User: The target is a Crp/Fnr family transcriptional regulator from Chloroflexota: MAAQQGIHRPWDELERRGIMRRFVKGGIVYAPDEPAAELYLIKEGRVGLNLLSPEGRTLTVRVVKAGEIFGHAALLSDGAFDTFAQALRPTAVAAVRRDELEALMIARPALSLALMDDLGRHSQALSRRLENVAFKSVPARLAALLLELAQPSRGEETASTGRWTHQELADMINAYRETTTKVLNQFREAHLIDVDRGGVTLLDVSGLRKLAQH

The starting minibinder is: MSDREELLRKMLDLQRFEYRLYEEIMEANNNDDDDDDDLRRALRRQVPRFVRELQRIEAELARLRERDRRRDR

A model of the two together, with the target as the first chain:
């Protein structure tokens, strides 16, 4: 369910009101239980929204890219962040303070609805990954992830994910890096994918869709 | 107080619940023992319940969008 107005350039006001902040790769934007003082629009780079297990394993529940927003807890006055937001690449964001955000939402009801629509899309994306991580095997999770990252068009049998480290892929499927590498090698040996400096290329989208169902 | 604020709070409460489900999944995956069948069974009940609540929230949002459209005519 997409926002009706402003979907092509819905965040211009956020960009104009935001203060530019920069983060190096690995930099932490916010941590769990921090009061949600700002909403963020990514201008450049990528941010992972992460959960940590007690033994320190990372689960990346969403990757947010340039043009997208994160930090939706700031939409409420008493909101607190639930994840670690961490830059996966050198990243620049426009940071909008909650009091300015509140004023904008009151002044611009269309912006308020666009932000709520975006939160809904965020929840839907989280829901789709939830089922994969909860109930599917690691090979099925990885197949589903590669399809999501490559976004093959209908009827397309090849597509590319772009560049991702094996650790980043592992974090998105709740698996160890070594296990993820082993499954990638199995996929390559089965001619489902090829791996190079440009990332993972899907060679057999139909085969991967079958695997993602298990 | 407003309809928007109420719905927004529901949406963010649902997101927090969703993050707790992820944490339970991470905990269940730590234990390779079959003794985690109760946790997995609970997840099988909770996940569809969460999905239905998300659908209900989307319907509420659609009603708000329609109300704004009428105001703009």

All structures and binding effects here are computed predictions, not measurements.

Does predicted binding get worse or better with R4Q+L21P+L61I+R69N? Binder R4 touches target P109, L21 touches L130, and L61 touches M116 and D117; R69 has no steady partner.

Reply: Much worse, most likely. No reliable binding pose emerges. Proline probably disrupts the binder's first helix, though its effect isn't isolated.

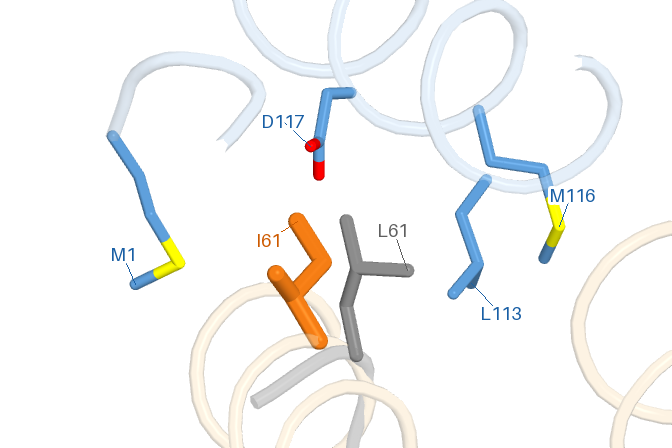
L61I, overlaid on the parent's pose near target M116 and D117, with old side chain gray, new orange and target blue. Only one of the repeated predictions is pictured each time, with dashes for its possible hydrogen bonds; only those that persist from model to model count as bonds in the text.

User: Might M11Y+Y22W+M26E+D68E be expected to bind more poorly? Binder M11 touches target M116 and L119, Y22 and M26 share L51 and L59, and D68 touches L113.

Reply: Yes, poorer binding is expected. W22 loses tyrosine's hydrogen bonds to the target backbone, and E26 trades hydrophobic packing for a salt bridge to target R57, probably a poor exchange.

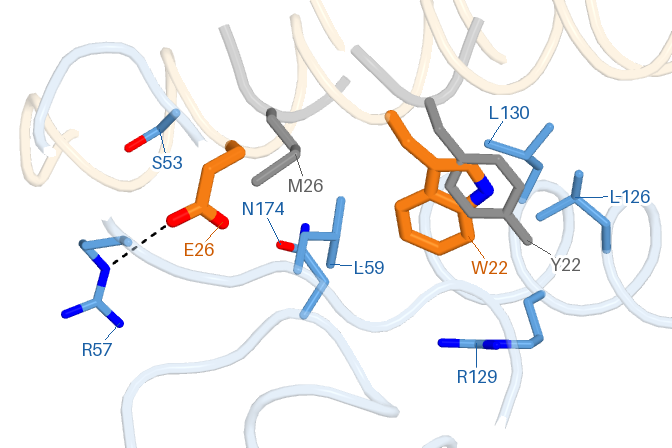
Y22W+M26E near target R57, L59 and L126.

User: Is E18M+D38A+R44Q+E58M expected to keep, gain or lose binding? Binder E18 contacts target L126 and S127, R44 contacts F135, and E58 contacts Q124; D38 lacks steady contacts.

Reply: This variant is likely to gain binding, and becomes the parent. M18 packs against target S123, L126, S127 and L130, M58 meets G120 and Q124, and Q44 hydrogen-bonds to A134's backbone. Methionine plausibly suits this partly hydrophobic helix because it avoids burying a charge.

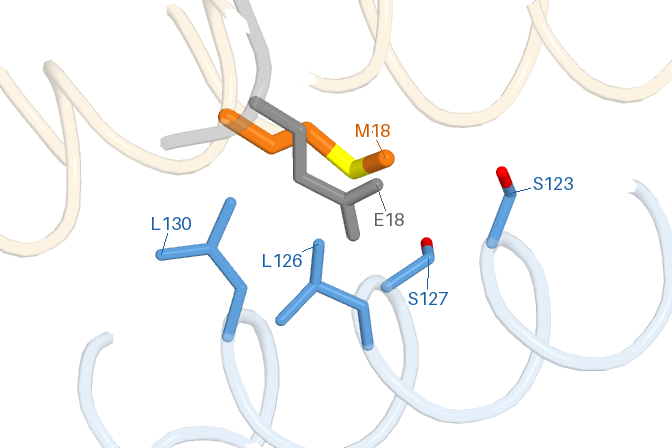
E18M near target S123, L126, S127 and L130.

User: Evaluate E5L+M18W+R40V+L54F against the parent. Binder M18 spans target S123 to L130, L54 touches S123 and Q124, E5 grazes L76, and R40 has no steady partner.

Reply: It probably underperforms. W18 loses target S123, while F54 keeps leucine's partners. The rings may be too bulky against this helix.

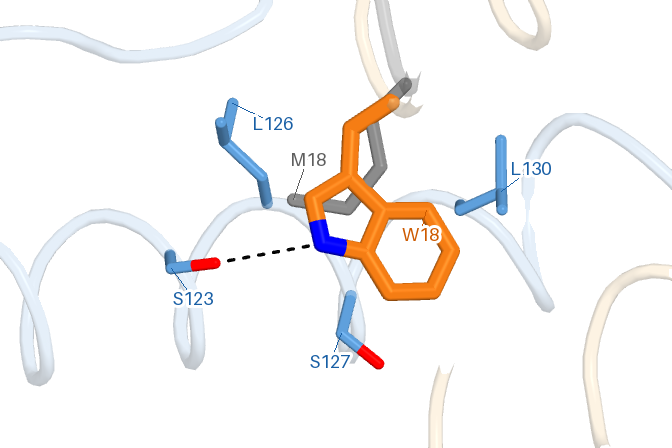
M18W near target S123, L126 and L130.

User: Is predicted binding worse or better with R4Q+Y19W+L61Y+R65G? Binder R4 contacts target P109 and L113, Y19 contacts V61, D82, T83 and L126, and binder L61 and R65 share D117.

Reply: Far worse, most likely, with no dependable pose. Larger rings may crowd the interface, while glycine removes a salt bridge and may loosen the second helix.

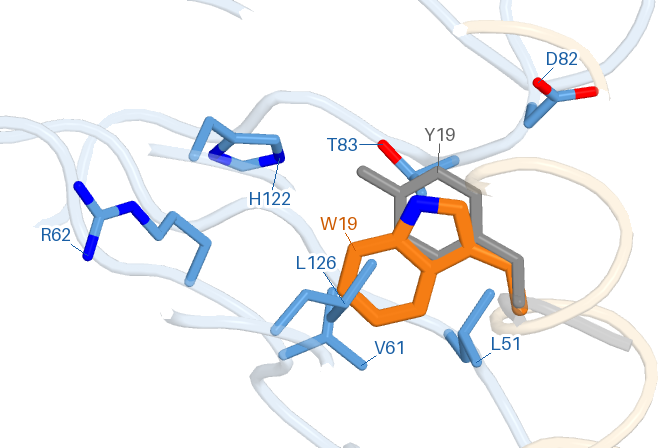
Y19W, overlaid on the parent's pose near target V61, D82 and L126.

User: Might R4V+L12A+I25H+Q44M be expected to weaken binding? Binder L12 nestles among target H72, A73, L76 and L119; R4 contacts P109, I25 contacts V133, and Q44 contacts A134 and F135.

Reply: Yes, much weaker binding is expected. The binder shifts, V4 meets target M116, H25 loses steady contact, and A12 only brushes L76 and L119. Alanine probably leaves a hydrophobic pocket underfilled.

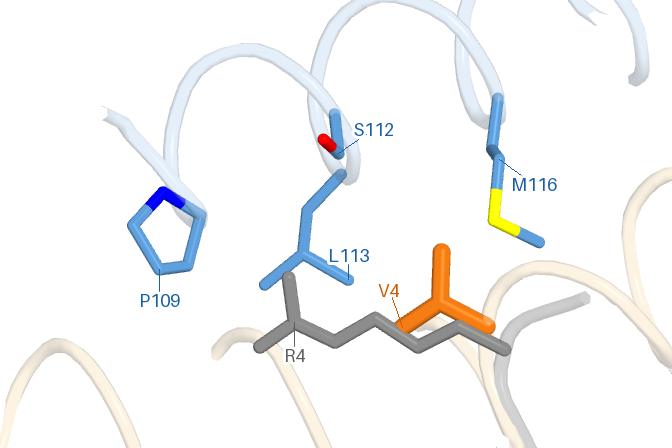
R4V near target P109, L113 and M116.

User: Is E5D+L21Y+I25M+V51T predicted to keep, gain or lose binding? Binder E5 grazes target L76, while L21, I25 and V51 touch L130, V133 and E131 respectively.

Reply: It is likely to keep it, and the parent stays. M25 retains target V133, Y21 loses steady contact, and T51 skims S127. Together, these particular mutations seem tolerated.

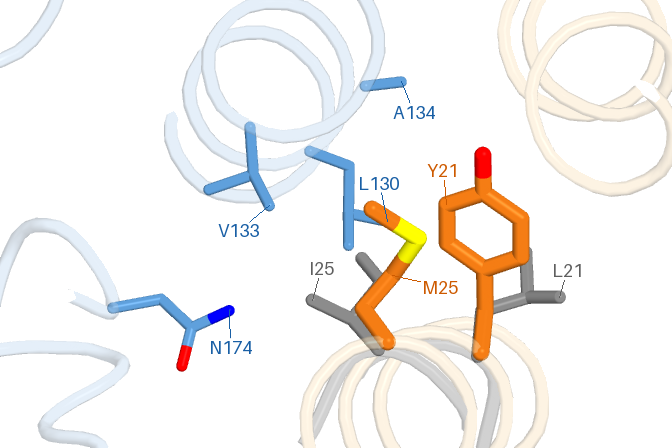
I25M+L21Y near target L130 and V133.

User: How does M18V+N29H+V51K+M58Y compare? Binder M18 spans target S123 to L130, N29 grazes N174, V51 touches E131, and M58 touches G120 and Q124.

Reply: It probably falls short of the parent. K51 gains a salt bridge to target E131 and Y58 adds hydrogen bonds, but V18 scarcely reaches L126 and L130. The lost packing may outweigh those polar gains.

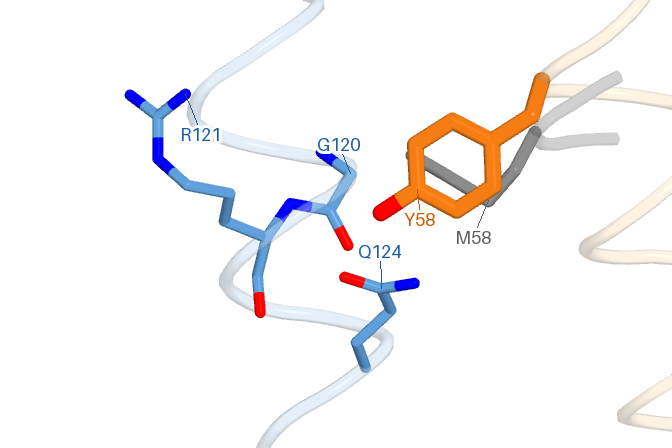
M58Y near target G120, R121 and Q124.

User: Does L8W+R16H+L54F+D68W worsen or improve predicted binding? Binder L8 touches target L75, L76 and M116, R16 salt-bridges D82, L54 touches S123 and Q124, and D68 touches L113.

Reply: It most likely worsens it greatly. W8 reaches target S112, L115 and L119 but loses L76, and H16 replaces the salt bridge with a hydrogen bond. Crowding and lost charge pairing could both contribute.

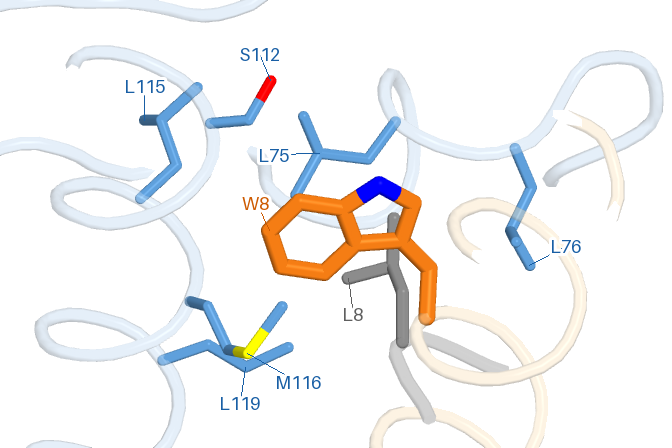
L8W near target L75, L76 and M116.

User: Might L12N+M18F+L21N+Q44E be expected to bind more poorly? Binder L12 sits against target L76 and L119, M18 and L21 share L130, and Q44 contacts A134 and F135.

Reply: Yes, much poorer binding is expected, and the variant has no trustworthy pose. The asparagines put polar groups where leucines meet hydrophobic target surface in the parent, which probably undermines packing.

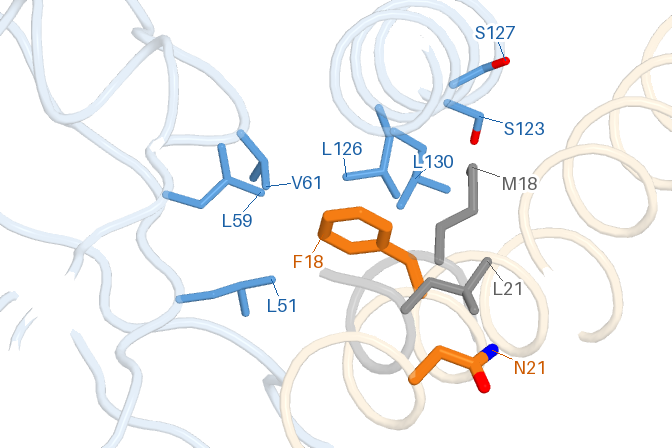
M18F+L21N, overlaid on the parent's pose near target L126, S127 and L130.

User: Is M11S+Q15A+R16Q+R40K expected to keep, gain or lose binding? Binder M11 touches target M116 and L119, Q15 grazes S123 and its neighbors, R16 pairs with D82, and R40 lacks steady contacts.

Reply: A large loss of binding is predicted. S11 loses target M116, and Q16 keeps only a hydrogen bond to D82. Hydrophobic reach and positive charge are probably both missed.

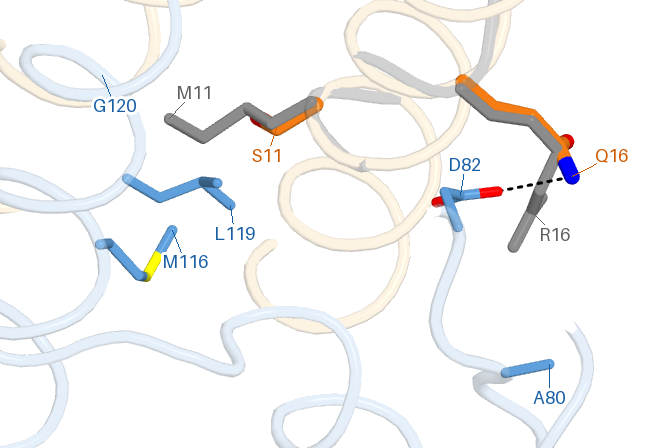
M11S+R16Q near target D82, M116 and L119.

User: Evaluate Q15D+I25V+F50E+R65K against the parent. Binder Q15 brushes target L119, H122, S123 and L126, I25 touches V133, and R65 pairs with D117; F50 has no steady partner.

Reply: It probably outperforms the parent, and replaces it. D15 hydrogen-bonds to target S123 and rests against L126, while E50 hydrogen-bonds to S127 and reaches L130. V25 touches V133 and A134, and K65 keeps the salt bridge. The carboxylates plausibly suit the serine hydroxyls, though no single mutation can be credited.

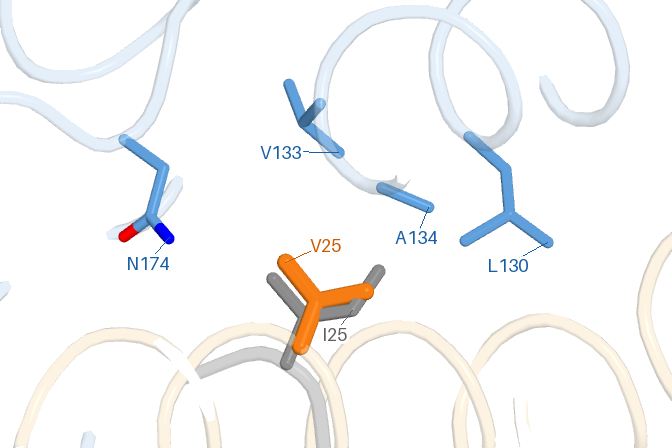
I25V near target V133 and A134.

User: Does predicted binding get worse or better with L8F+M11F+L43Q+L54F? Binder L8 touches target L75, L76 and M116, M11 touches M116 and L119, L43 touches F135, and L54 touches S123 and Q124.

Reply: Far worse, most likely. F8 gains target M105 and L115 but loses L76, and F11 exchanges M116 for G120. Q43 and F54 keep the same partners. Rigid rings probably fit this surface less snugly than leucine and methionine do.

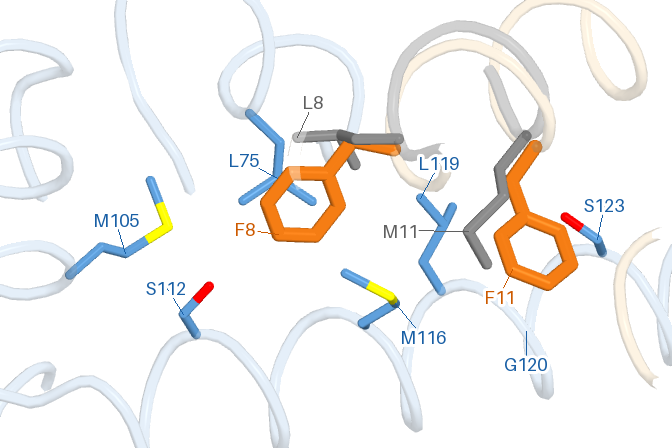
L8F+M11F near target L75, M105, M116 and L119.

User: Might D15M+Y19Q+L21F+L54T be expected to weaken binding? Binder D15 hydrogen-bonds to target S123, Y19 contacts V61, D82, T83, H122 and L126, L21 touches L130, and L54 touches S123 and Q124.

Reply: Yes, weaker binding is expected. M15 lies against target L119, H122 and S123 without the hydrogen bond, Q19 touches only L51 and L126, and F21 loses steady contact. T54 adds a hydrogen bond to S127, which apparently cannot offset those losses.

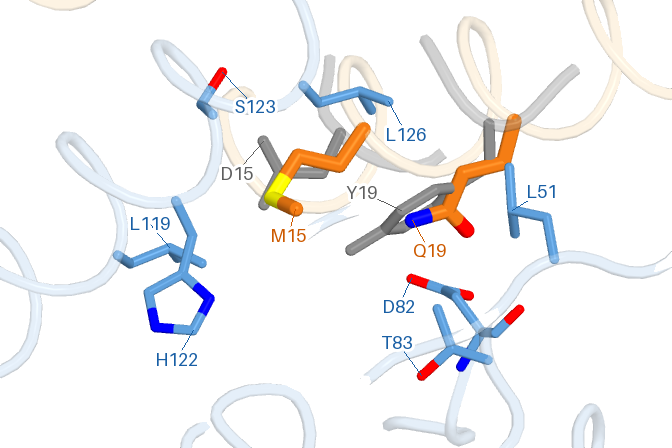
Y19Q+D15M near target L51, H122, S123 and L126.

User: Is L7Y+D15L+L21D+L54E expected to keep, gain or lose binding? Binder L7 touches target M116, D15 contacts S123 and L126, L21 touches L130, and L54 touches S123 and Q124.

Reply: It is predicted to lose binding heavily. With no reliable pose, contacts cannot explain why, but replacing two interface leucines with acids and removing D15's hydrogen bond may both be costly.

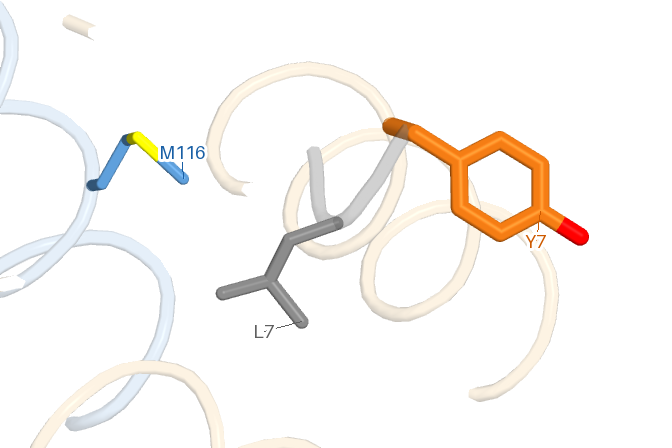
L7Y, overlaid on the parent's pose near target M116.

User: Which design comes out best overall?

Reply: The one combining E18M+D38A+R44Q+E58M with Q15D+I25V+F50E+R65K, which is predicted to bind far better than the start. Its sequence is: MSDREELLRKMLDLDRFMYRLYEEVMEANNNDDDDDDALRRALQRQVPREVRELQRIMAELARLKERDRRRDR

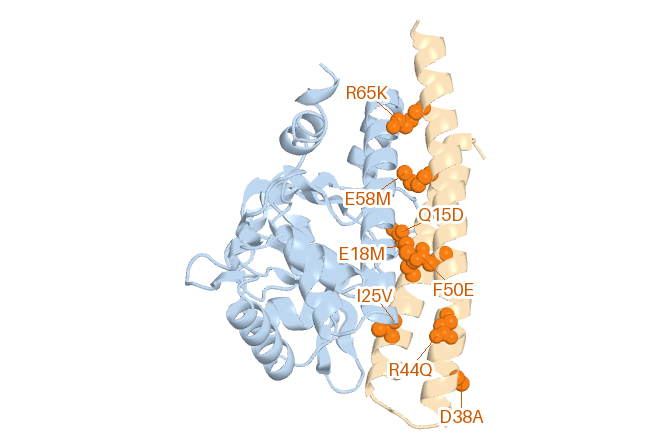
The final complex, with target pale blue, binder pale orange and side chains that differ from the start as orange spheres.

User: What does this target want from a binder?

Reply: The predictions favor two helices with a closely fitted hydrophobic face, though the grouped mutations make each position's role an inference. On the binder's first helix, L8, M11 and L12 supply nonaromatic packing around target L76, M116 and L119. M18 covers target L126 and L130, Y19 and Y22 combine packing with hydrogen bonds, and M26 reaches target L59. On the second, L54 and M58 lie along target G120, S123 and Q124.

Polar side chains are favored where they have a partner: acids at binder 15 and 50 for target S123 and S127, and positive charges at 16 and 65 for target D82 and D117. The predictions disfavor variants with aromatic rings at binder 8, 11, 18 or 54, small or polar residues at 11, 12 or 18, replacement of Y19 or Y22, or proline within the first helix.